# Exploring a minibinder's interface with a YaeQ family protein

The surface covered by this 64-residue minibinder consists of a β-strand and the neighbouring loop and helix residues of its target, a YaeQ family protein from Rheinheimera.

Target sequence: MQIVSKLITLDLDYSHPDSHAYQQQRYYVSPWQGESAQHFAKRLLMFLSLYEQHPGFADTPSHGKAPDIFVKDTEQQVAIWCQLEPIAAKRLQRASHLAGEVLLVLDEQEAAQCSAMAVANQRTFVLHQSQLDAFCLMLKSHMRLSVYREDPLLQITDGQHVMELNLTALLDKPH

Starting binder sequence: MARGELDIEIIVLGSDEELDRYLRRASGGDPERAEEARDRVARKIRGGIIDADFLDEIREILDR

The two are predicted to dock like this:
């Protein structure tokens, strides 16, 4: 899967009736230099999963020195520190001290390997390869997505493809 | 030169020098509006993803 443009336009129609959250918005976003389509898909999927908390992206990967994706609280502190792959234990410990929560986005194999080293304020969001593959079919220079959230499910469609995420890991309390 | 249309690629991807040059031109050479727009763009660093409302704010500053 290749990324089709340096600049992606995303027209989003977001609905979460239970929280009365409805938003139609156009976004502009760029893949990081050298970023694979699957990694960019992870970033967008987490943007959509955290949508109501107003997440931001780092400008470049830092391998755990800074969050890949972040949510800040009203005091500009990092409420959620999100990493899109496993990071070194030292980096994880530092992140756990600097943020309210640490969110690791891992596949099934990575999640099993990392479970023994979890920090107290960590959440693990398991993102399956089939979900990444499904979202990659929707990647193009001008994306038009409808997102419907009915907890714990998030349904995403471009009118031709459809996929779901299970947000339970984001809704439960951390350790 | 036509005004009002933003170069979204420069705003999202441009270097500091490209952005500064662009905003000076887009403001019609008005350094105060260019600086105000530049400050607003700098605050978007939190996201690396921007929305159309943000661009409308930039357009309003530049067109003032």
């Amino acid at each position: 899967m290749q990324i089709v443009s340096k600049l992606i336009t995303l027209d989003l129609d977001y609905s979460h009736p239970d929280s009365h959250a409805y938003q139609q918005q156009r976004y502009y976003v760029s893949p990081w230099q050298g970023e694979s389509a699957q990694h960019f898909a992870k970033r967008l999927l987490m943007f959509l999963s955290l949508y109501e908390q107003h997440p931001g992206f780092a400008d470049t990967p830092s391998h755990g020195k800074a969050p890949d994706i972040f949510v800040k609280d009203t005091e500009q502190q990092v409420a959620i520190w999100c990493q899109l792959e496993p990071i070194a234990a030292k980096r994880l410990q530092r992140a756990s001290h600097l943020a309210g929560e640490v969110l690791l986005v891992l596949d099934e194999q990575e999640a099993a390997q990392c479970s023994a080293m979890a920090v107290a304020n960590q959440r693990t969001f398991v993102l399956h390869q089939s979900q990444l593959d499904a979202f990659c079919l929707m990647l193009k220079s001008h994306m038009r997505l409808s997102v419907y959230r009915e907890d714990p499910l998030l349904q995403i469609t471009d009118g031709q493809h459809v996929m779901e995420l299970n947000l339970t890991a984001l809704l439960d309390k951390p350790h | 030169m036509a005004r009002g249309e933003l170069d979204i690629e420069i705003i999202v991807l441009g270097s500091d020098e490209e952005l500064d040059r662009y905003l000076r031109r887009a403001s019609g050479g008005d350094p105060e509006r260019a600086e105000e727009a530049r400050d607003r763009v700098a605050r978007k660093i939190r996201g690396g993803i921007i929305d159309a409302d943000f661009l409308d704010e930039i357009r309003e500053i530049l067109d003032r």

The target strand runs through Q25, R26, Y27, Y28 and V29. In the starting design, binder residues I49 to D51 lie alongside it, with backbone hydrogen bonds from binder I50 to target Y28 and from binder A52 to target R26. The binder's first helix rests against target K6, L7, Y28 and S30.

All the structures and binding effects described here come from computation, and none has been measured. Each design adds one mutation to the best design so far and is compared with it.

## 1. E9D

E9D renders the binder less potent in its predicted binding to the target. E9, in the binder's first helix, only grazes target L7, and the aspartate variant cannot be placed on the target with confidence. So faint a contact hardly explains the loss. Aspartate keeps the charge but is shorter and less favorable in helices, which may matter here. The starting design stays.

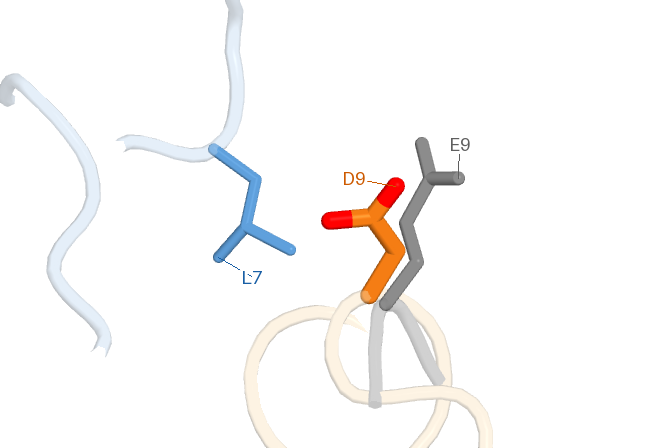
E9D near target L7, with the variant laid onto the earlier design's pose, the old side chain in gray, the new one in orange and the target residue in blue. Dashes in these pictures mark polar contacts in a single prediction; only those that persist from model to model count as bonds in the text.

## 2. I8F

The I8F variant is predicted to engage the target far less strongly than the starting design does. I8, also in the first helix, nestles against target L7 and Y28. With phenylalanine there, no reliable binding arrangement emerges. Both residues are hydrophobic, so the likely problem is shape: a large, rigid ring may not fit the available space. I8 is retained.

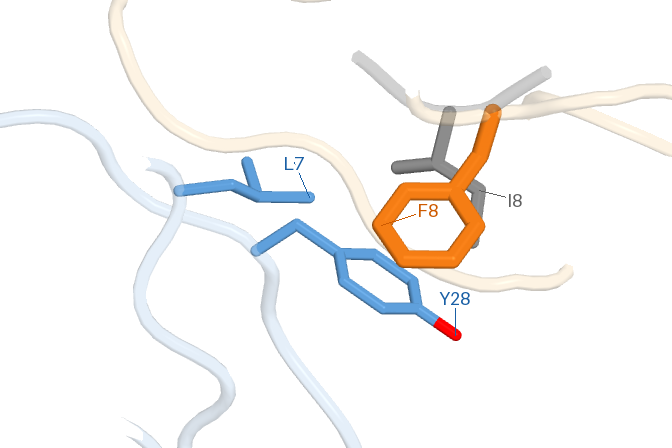
I8F beside target L7 and Y28.

## 3. D63E

If the binder acquires D63E, the complex is expected to be about as stable as before. This position, near the end of the binder's last helix, makes no lasting contact with the target as either residue. Lengthening an acidic side chain away from the interface plausibly changes little, and the mutation is not carried forward.

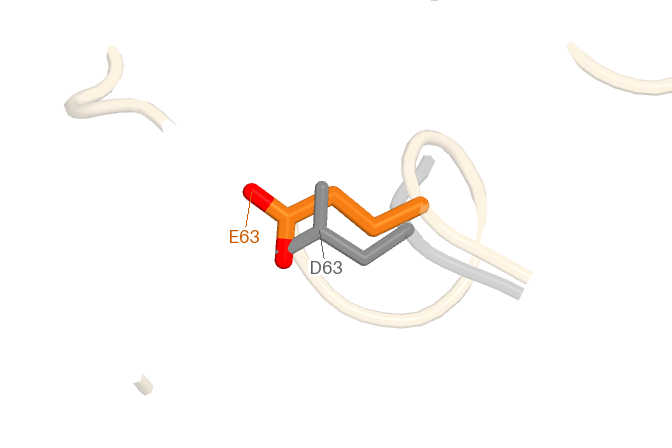
D63E, with no target residue close enough to be drawn.

## 4. D51N

For D51N, the computed result is a large loss of binding relative to the starting design. D51 sits in the binder's strand against target Q25 and Y27, whereas the asparagine variant has no dependable placement on the target.

Asparagine is nearly the same size as aspartate, but it removes the charge and replaces a hydrogen-bond acceptor with a donor. The contacts do not reveal why this is so costly. D51 stays.

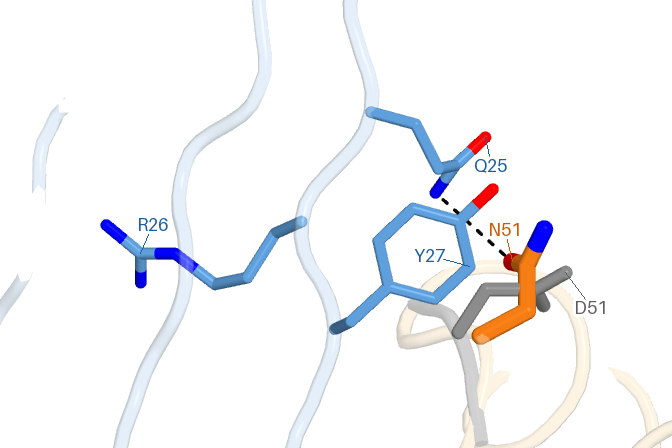
D51N with target Q25, R26 and Y27.

## 5. L13A

L13A leaves the binder's predicted potency about where it was. In the first helix, L13 leans on target loop residues K6 and S30. Alanine only brushes S30, while the binder's neighbouring V12 gains contact with target V29. Either the leucine contributes little or the new contact offsets its removal. The starting design remains the best design so far.

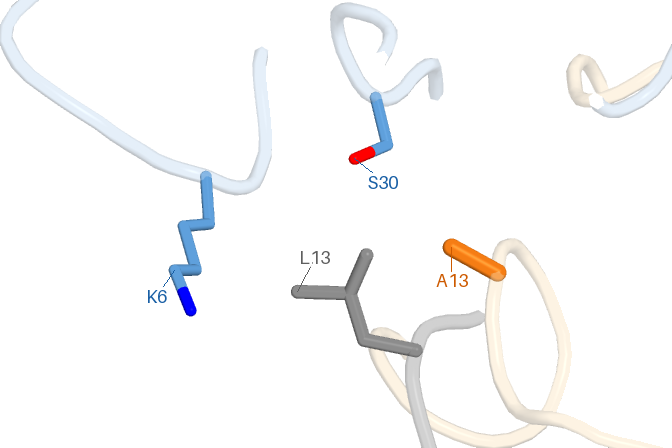
L13A next to target K6 and S30.

## 6. G47S

The G47S variant is modelled to engage the target about as strongly as the starting design does. G47 lies in the loop leading into the binder's strand and forms a backbone hydrogen bond with the backbone of target F57. Serine keeps that bond, which suggests that a small side chain fits here without adding anything useful. G47 is kept.

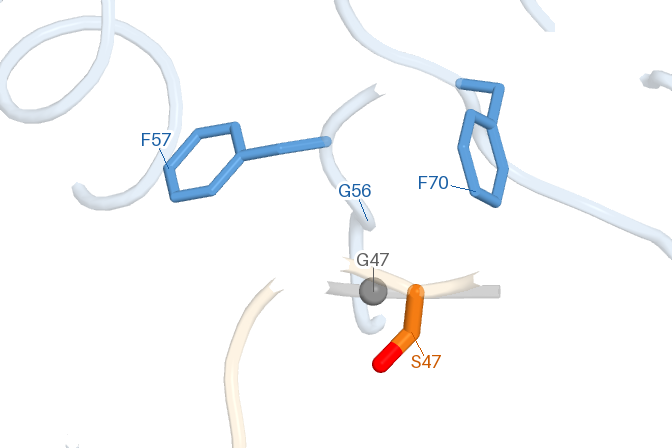
G47S with target G56, F57 and F70.

## 7. V12L

With V12L in the binder, the complex is predicted to be more stable. V12, in the first helix, touches target L7, while leucine settles against V29 on the target strand instead. Leucine reaches farther and generally suits a helix better than β-branched valine, and either property could contribute. The V12L variant becomes the best design so far.

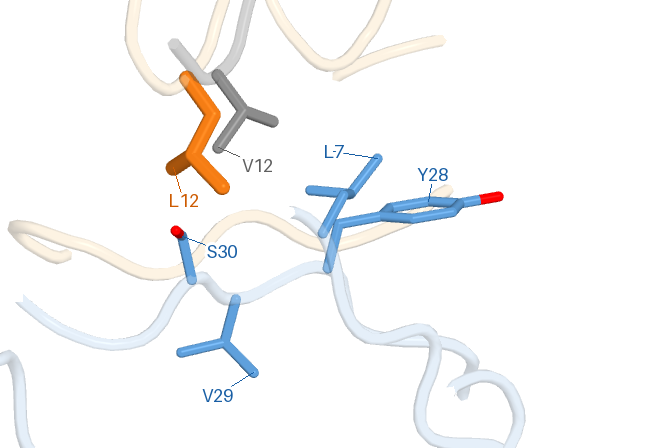
V12L among target L7, Y28, V29 and S30.

## 8. L12E

Predicted binding for L12E shows a large loss relative to the best design so far. Glutamate gives up the leucine's contact with target V29, lies against target L7 and forms a hydrogen bond with target S30. Elsewhere, binder L13 loses touch with S30, and binder D53 loses its hydrogen bond to target Q25.

A charge is probably costly among these nonpolar side chains, and the new hydrogen bond does not appear to repay that cost. L12 stays.

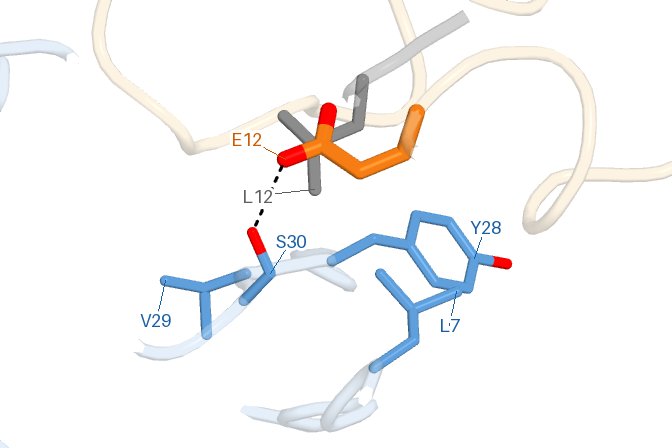
L12E among target L7, Y28, V29 and S30.

## 9. I49H

I49H renders the binder far less potent at binding the target, according to the prediction. From the binder's strand, I49 reaches into a hydrophobic cluster formed by target Y27, V29, F47 and F57. Histidine loses Y27, keeps the others and forms a hydrogen bond to the backbone of target P55. Binder I45 also gains contact with target F70, while binder L13 parts from target K6.

The likely lesson is that a flat, polar ring fills this cluster poorly, even when it finds a hydrogen-bond partner. I49 is retained.

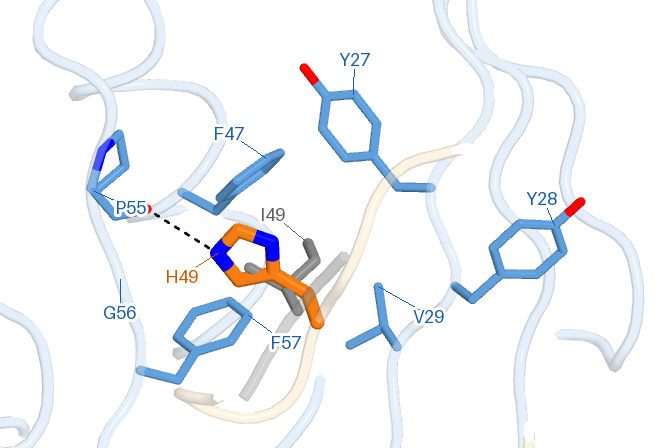
I49H with target residues including Y27, V29, F47, P55 and F57.

## 10. I8P

The I8P variant is predicted to engage the target more strongly than the best design so far does. Proline rests against target L7 and Y28, just as isoleucine does, and the backbone hydrogen bond between binder G47 and target F57 disappears.

These contacts do not explain the gain. Proline usually disrupts the middle of a helix but is often accepted near its start, so its compact ring may steady the first helix while fitting a space that seems too tight for phenylalanine. I8P is carried forward together with V12L.

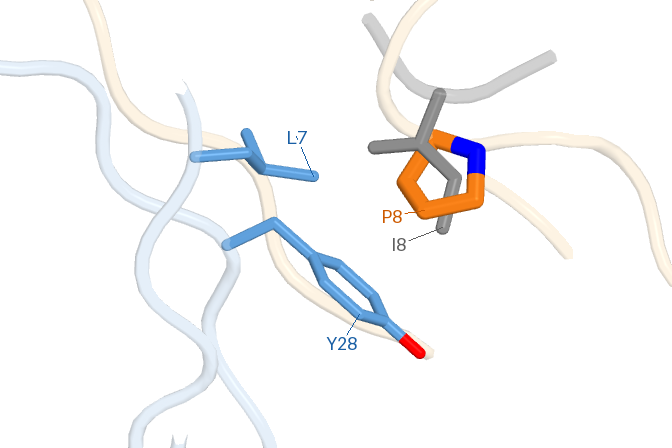
I8P beside target L7 and Y28.

## 11. A52E

Should the binder acquire A52E, the complex is expected to be less stable. A52 begins the binder's last helix and shares a backbone hydrogen bond with target R26. Glutamate preserves it, adds contact with target R26 and Y28, and forms a hydrogen bond to Y28.

The added contacts would suggest an improvement, so they do not account for the result. Perhaps immobilizing a long, charged side chain and stripping away its water costs more than they return. A52 stays.

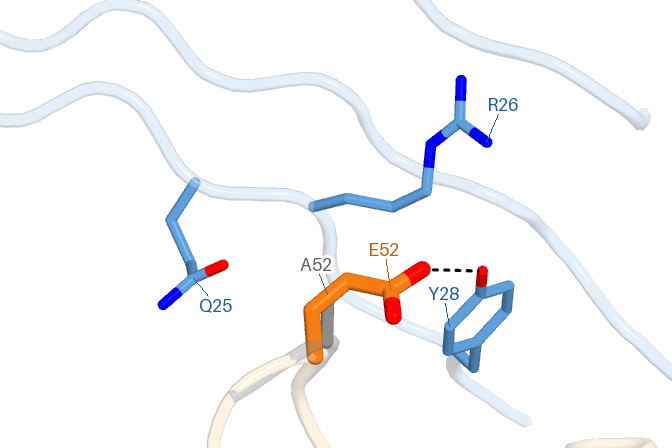
A52E with target Q25, R26 and Y28.

## 12. I50L

For I50L, computed binding is roughly at parity with the best design so far. At this position in the binder's strand, both isomers lie against target Y28 and form a backbone hydrogen bond with it. The site seems indifferent to where the side chain branches, provided that the strand pairing and nonpolar contact persist. The mutation is not adopted.

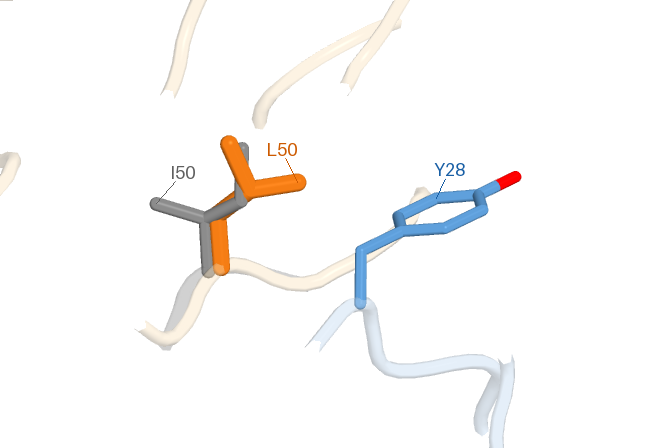
I50L alongside target Y28.

## 13. D51T

D51T makes the binder neither clearly more nor clearly less potent in the prediction. Threonine keeps the aspartate's contacts with target Q25 and Y27, and binder A52 now also nestles against target R26.

Because threonine is neutral, a negative charge seems unnecessary here, and charge loss alone is unlikely to explain D51N. Threonine's preference for strands may help it where asparagine fails, although the two are tested in slightly different binders. D51 remains.

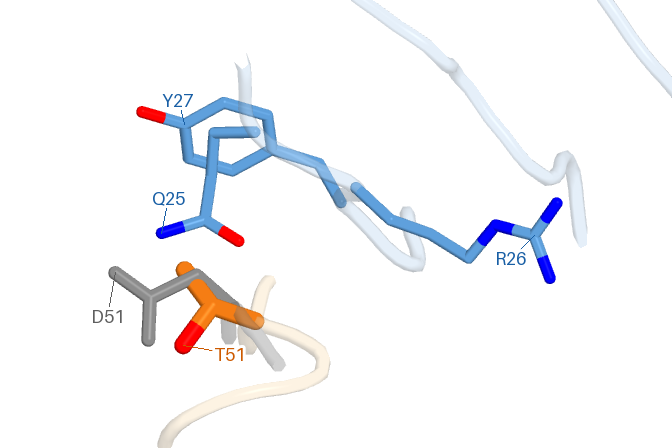
D51T with target Q25, R26 and Y27.

## 14. I49V

The I49V variant is modelled to bind less strongly than the best design so far. Valine still meets target Y27, V29 and F57 but, being one carbon smaller, no longer reaches target F47. The backbone hydrogen bond from binder G47 to F57 returns without rescuing the design. Together with I49H, this suggests that the cluster needs both nonpolar character and sufficient reach. I49 is kept.

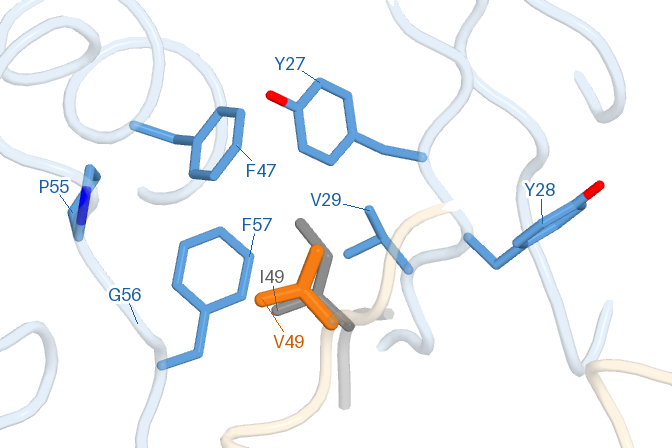
I49V with target residues including Y27, V29, F47 and F57.

## 15. G47I

Once the binder carries G47I, the predicted complex is less stable. In the best design so far, the backbone of G47 forms a hydrogen bond to target D59. Isoleucine instead touches target G56 and pairs its backbone with target F57, while binder G48 loses its backbone hydrogen bond with target S30.

Serine is tolerated here in the starting design, so the trouble may be a bulky, β-branched residue that reshapes the loop. G47 stays.

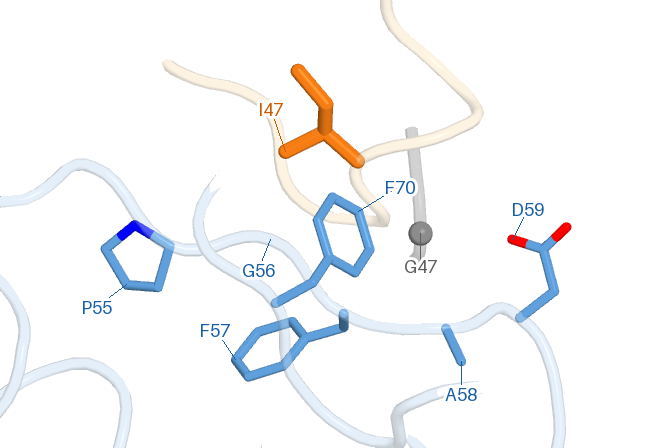
G47I near target residues including G56, F57 and D59.

## 16. E5D

Predicted binding for E5D is about level with the best design so far. E5, in the loop before the binder's first helix, only skims target Y28, and the shorter aspartate has no persistent contact with the target. That glancing touch appears to be dispensable. The mutation is not carried forward.

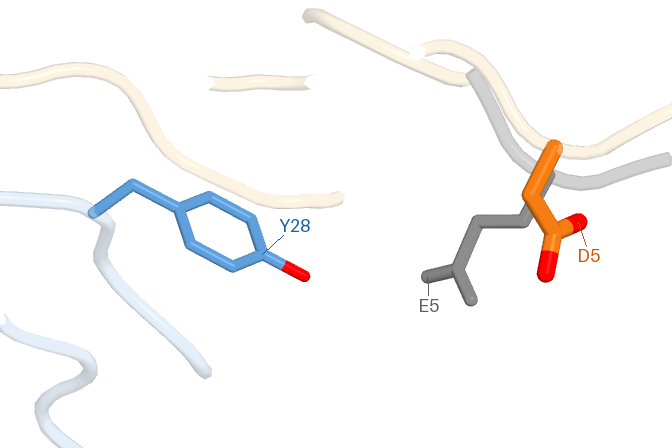
E5D near target Y28.

## 17. P31L

P31L leaves the binder about as potent as before in its computed binding. The position lies in the binder's third helix, where neither proline nor leucine maintains contact with the target. Its distance from the interface probably explains why a marked change in backbone flexibility has so little effect. P31 is retained.

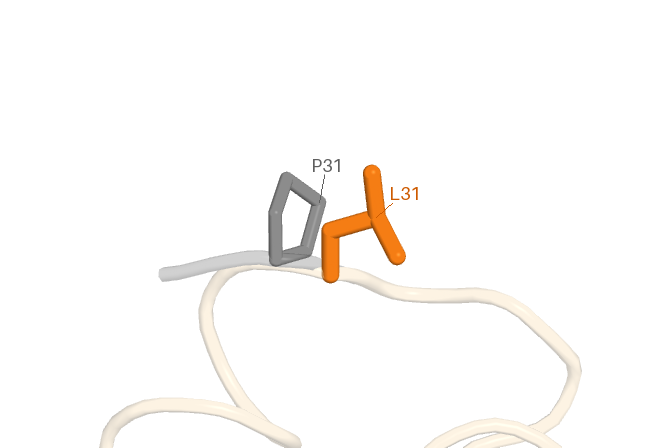
P31L, with no target residue near enough to be shown.

## The resulting design

The best design overall carries I8P and V12L. Its predicted binding is far better than that of the starting design, and its interface is modelled with confidence.

Final binder sequence: MARGELDPEIILLGSDEELDRYLRRASGGDPERAEEARDRVARKIRGGIIDADFLDEIREILDR

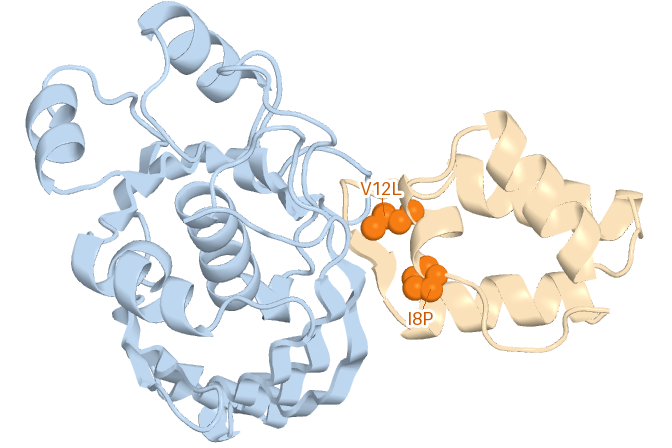
The whole final complex, with the target in pale blue, the binder in pale orange and the side chains changed by I8P and V12L as orange spheres.

## What this target wants from a binder

The predictions favor a binder strand paired with the target's strand, held by backbone hydrogen bonds from binder positions 50 and 52 to target Y28 and R26. Binder position 49 does best with isoleucine, which is nonpolar and long enough to span target Y27, V29, F47 and F57. Further along the binder, position 50 accepts isoleucine or leucine, position 51 accepts aspartate or threonine, and position 52 prefers small alanine to glutamate. Position 47, in the preceding loop, is best kept small.

In the binder's first helix, the predictions favor compact proline at position 8, against target L7 and Y28, and leucine at position 12. That leucine meets target V29 when introduced, but it is not among the steady contacts of the final design, so part of its benefit may lie in supporting the helix.

The predictions argue against a bulky ring at binder position 8, glutamate at 12 or 52, isoleucine at 47, and a polar or shorter side chain at 49. They also disfavor aspartate at 9 and asparagine at 51, conservative though those mutations look. The mutations tried at 5, 13, 31 and 63 make little difference. On this surface, well-fitted nonpolar side chains are expected to serve binding better than polar replacements that bring an extra hydrogen bond.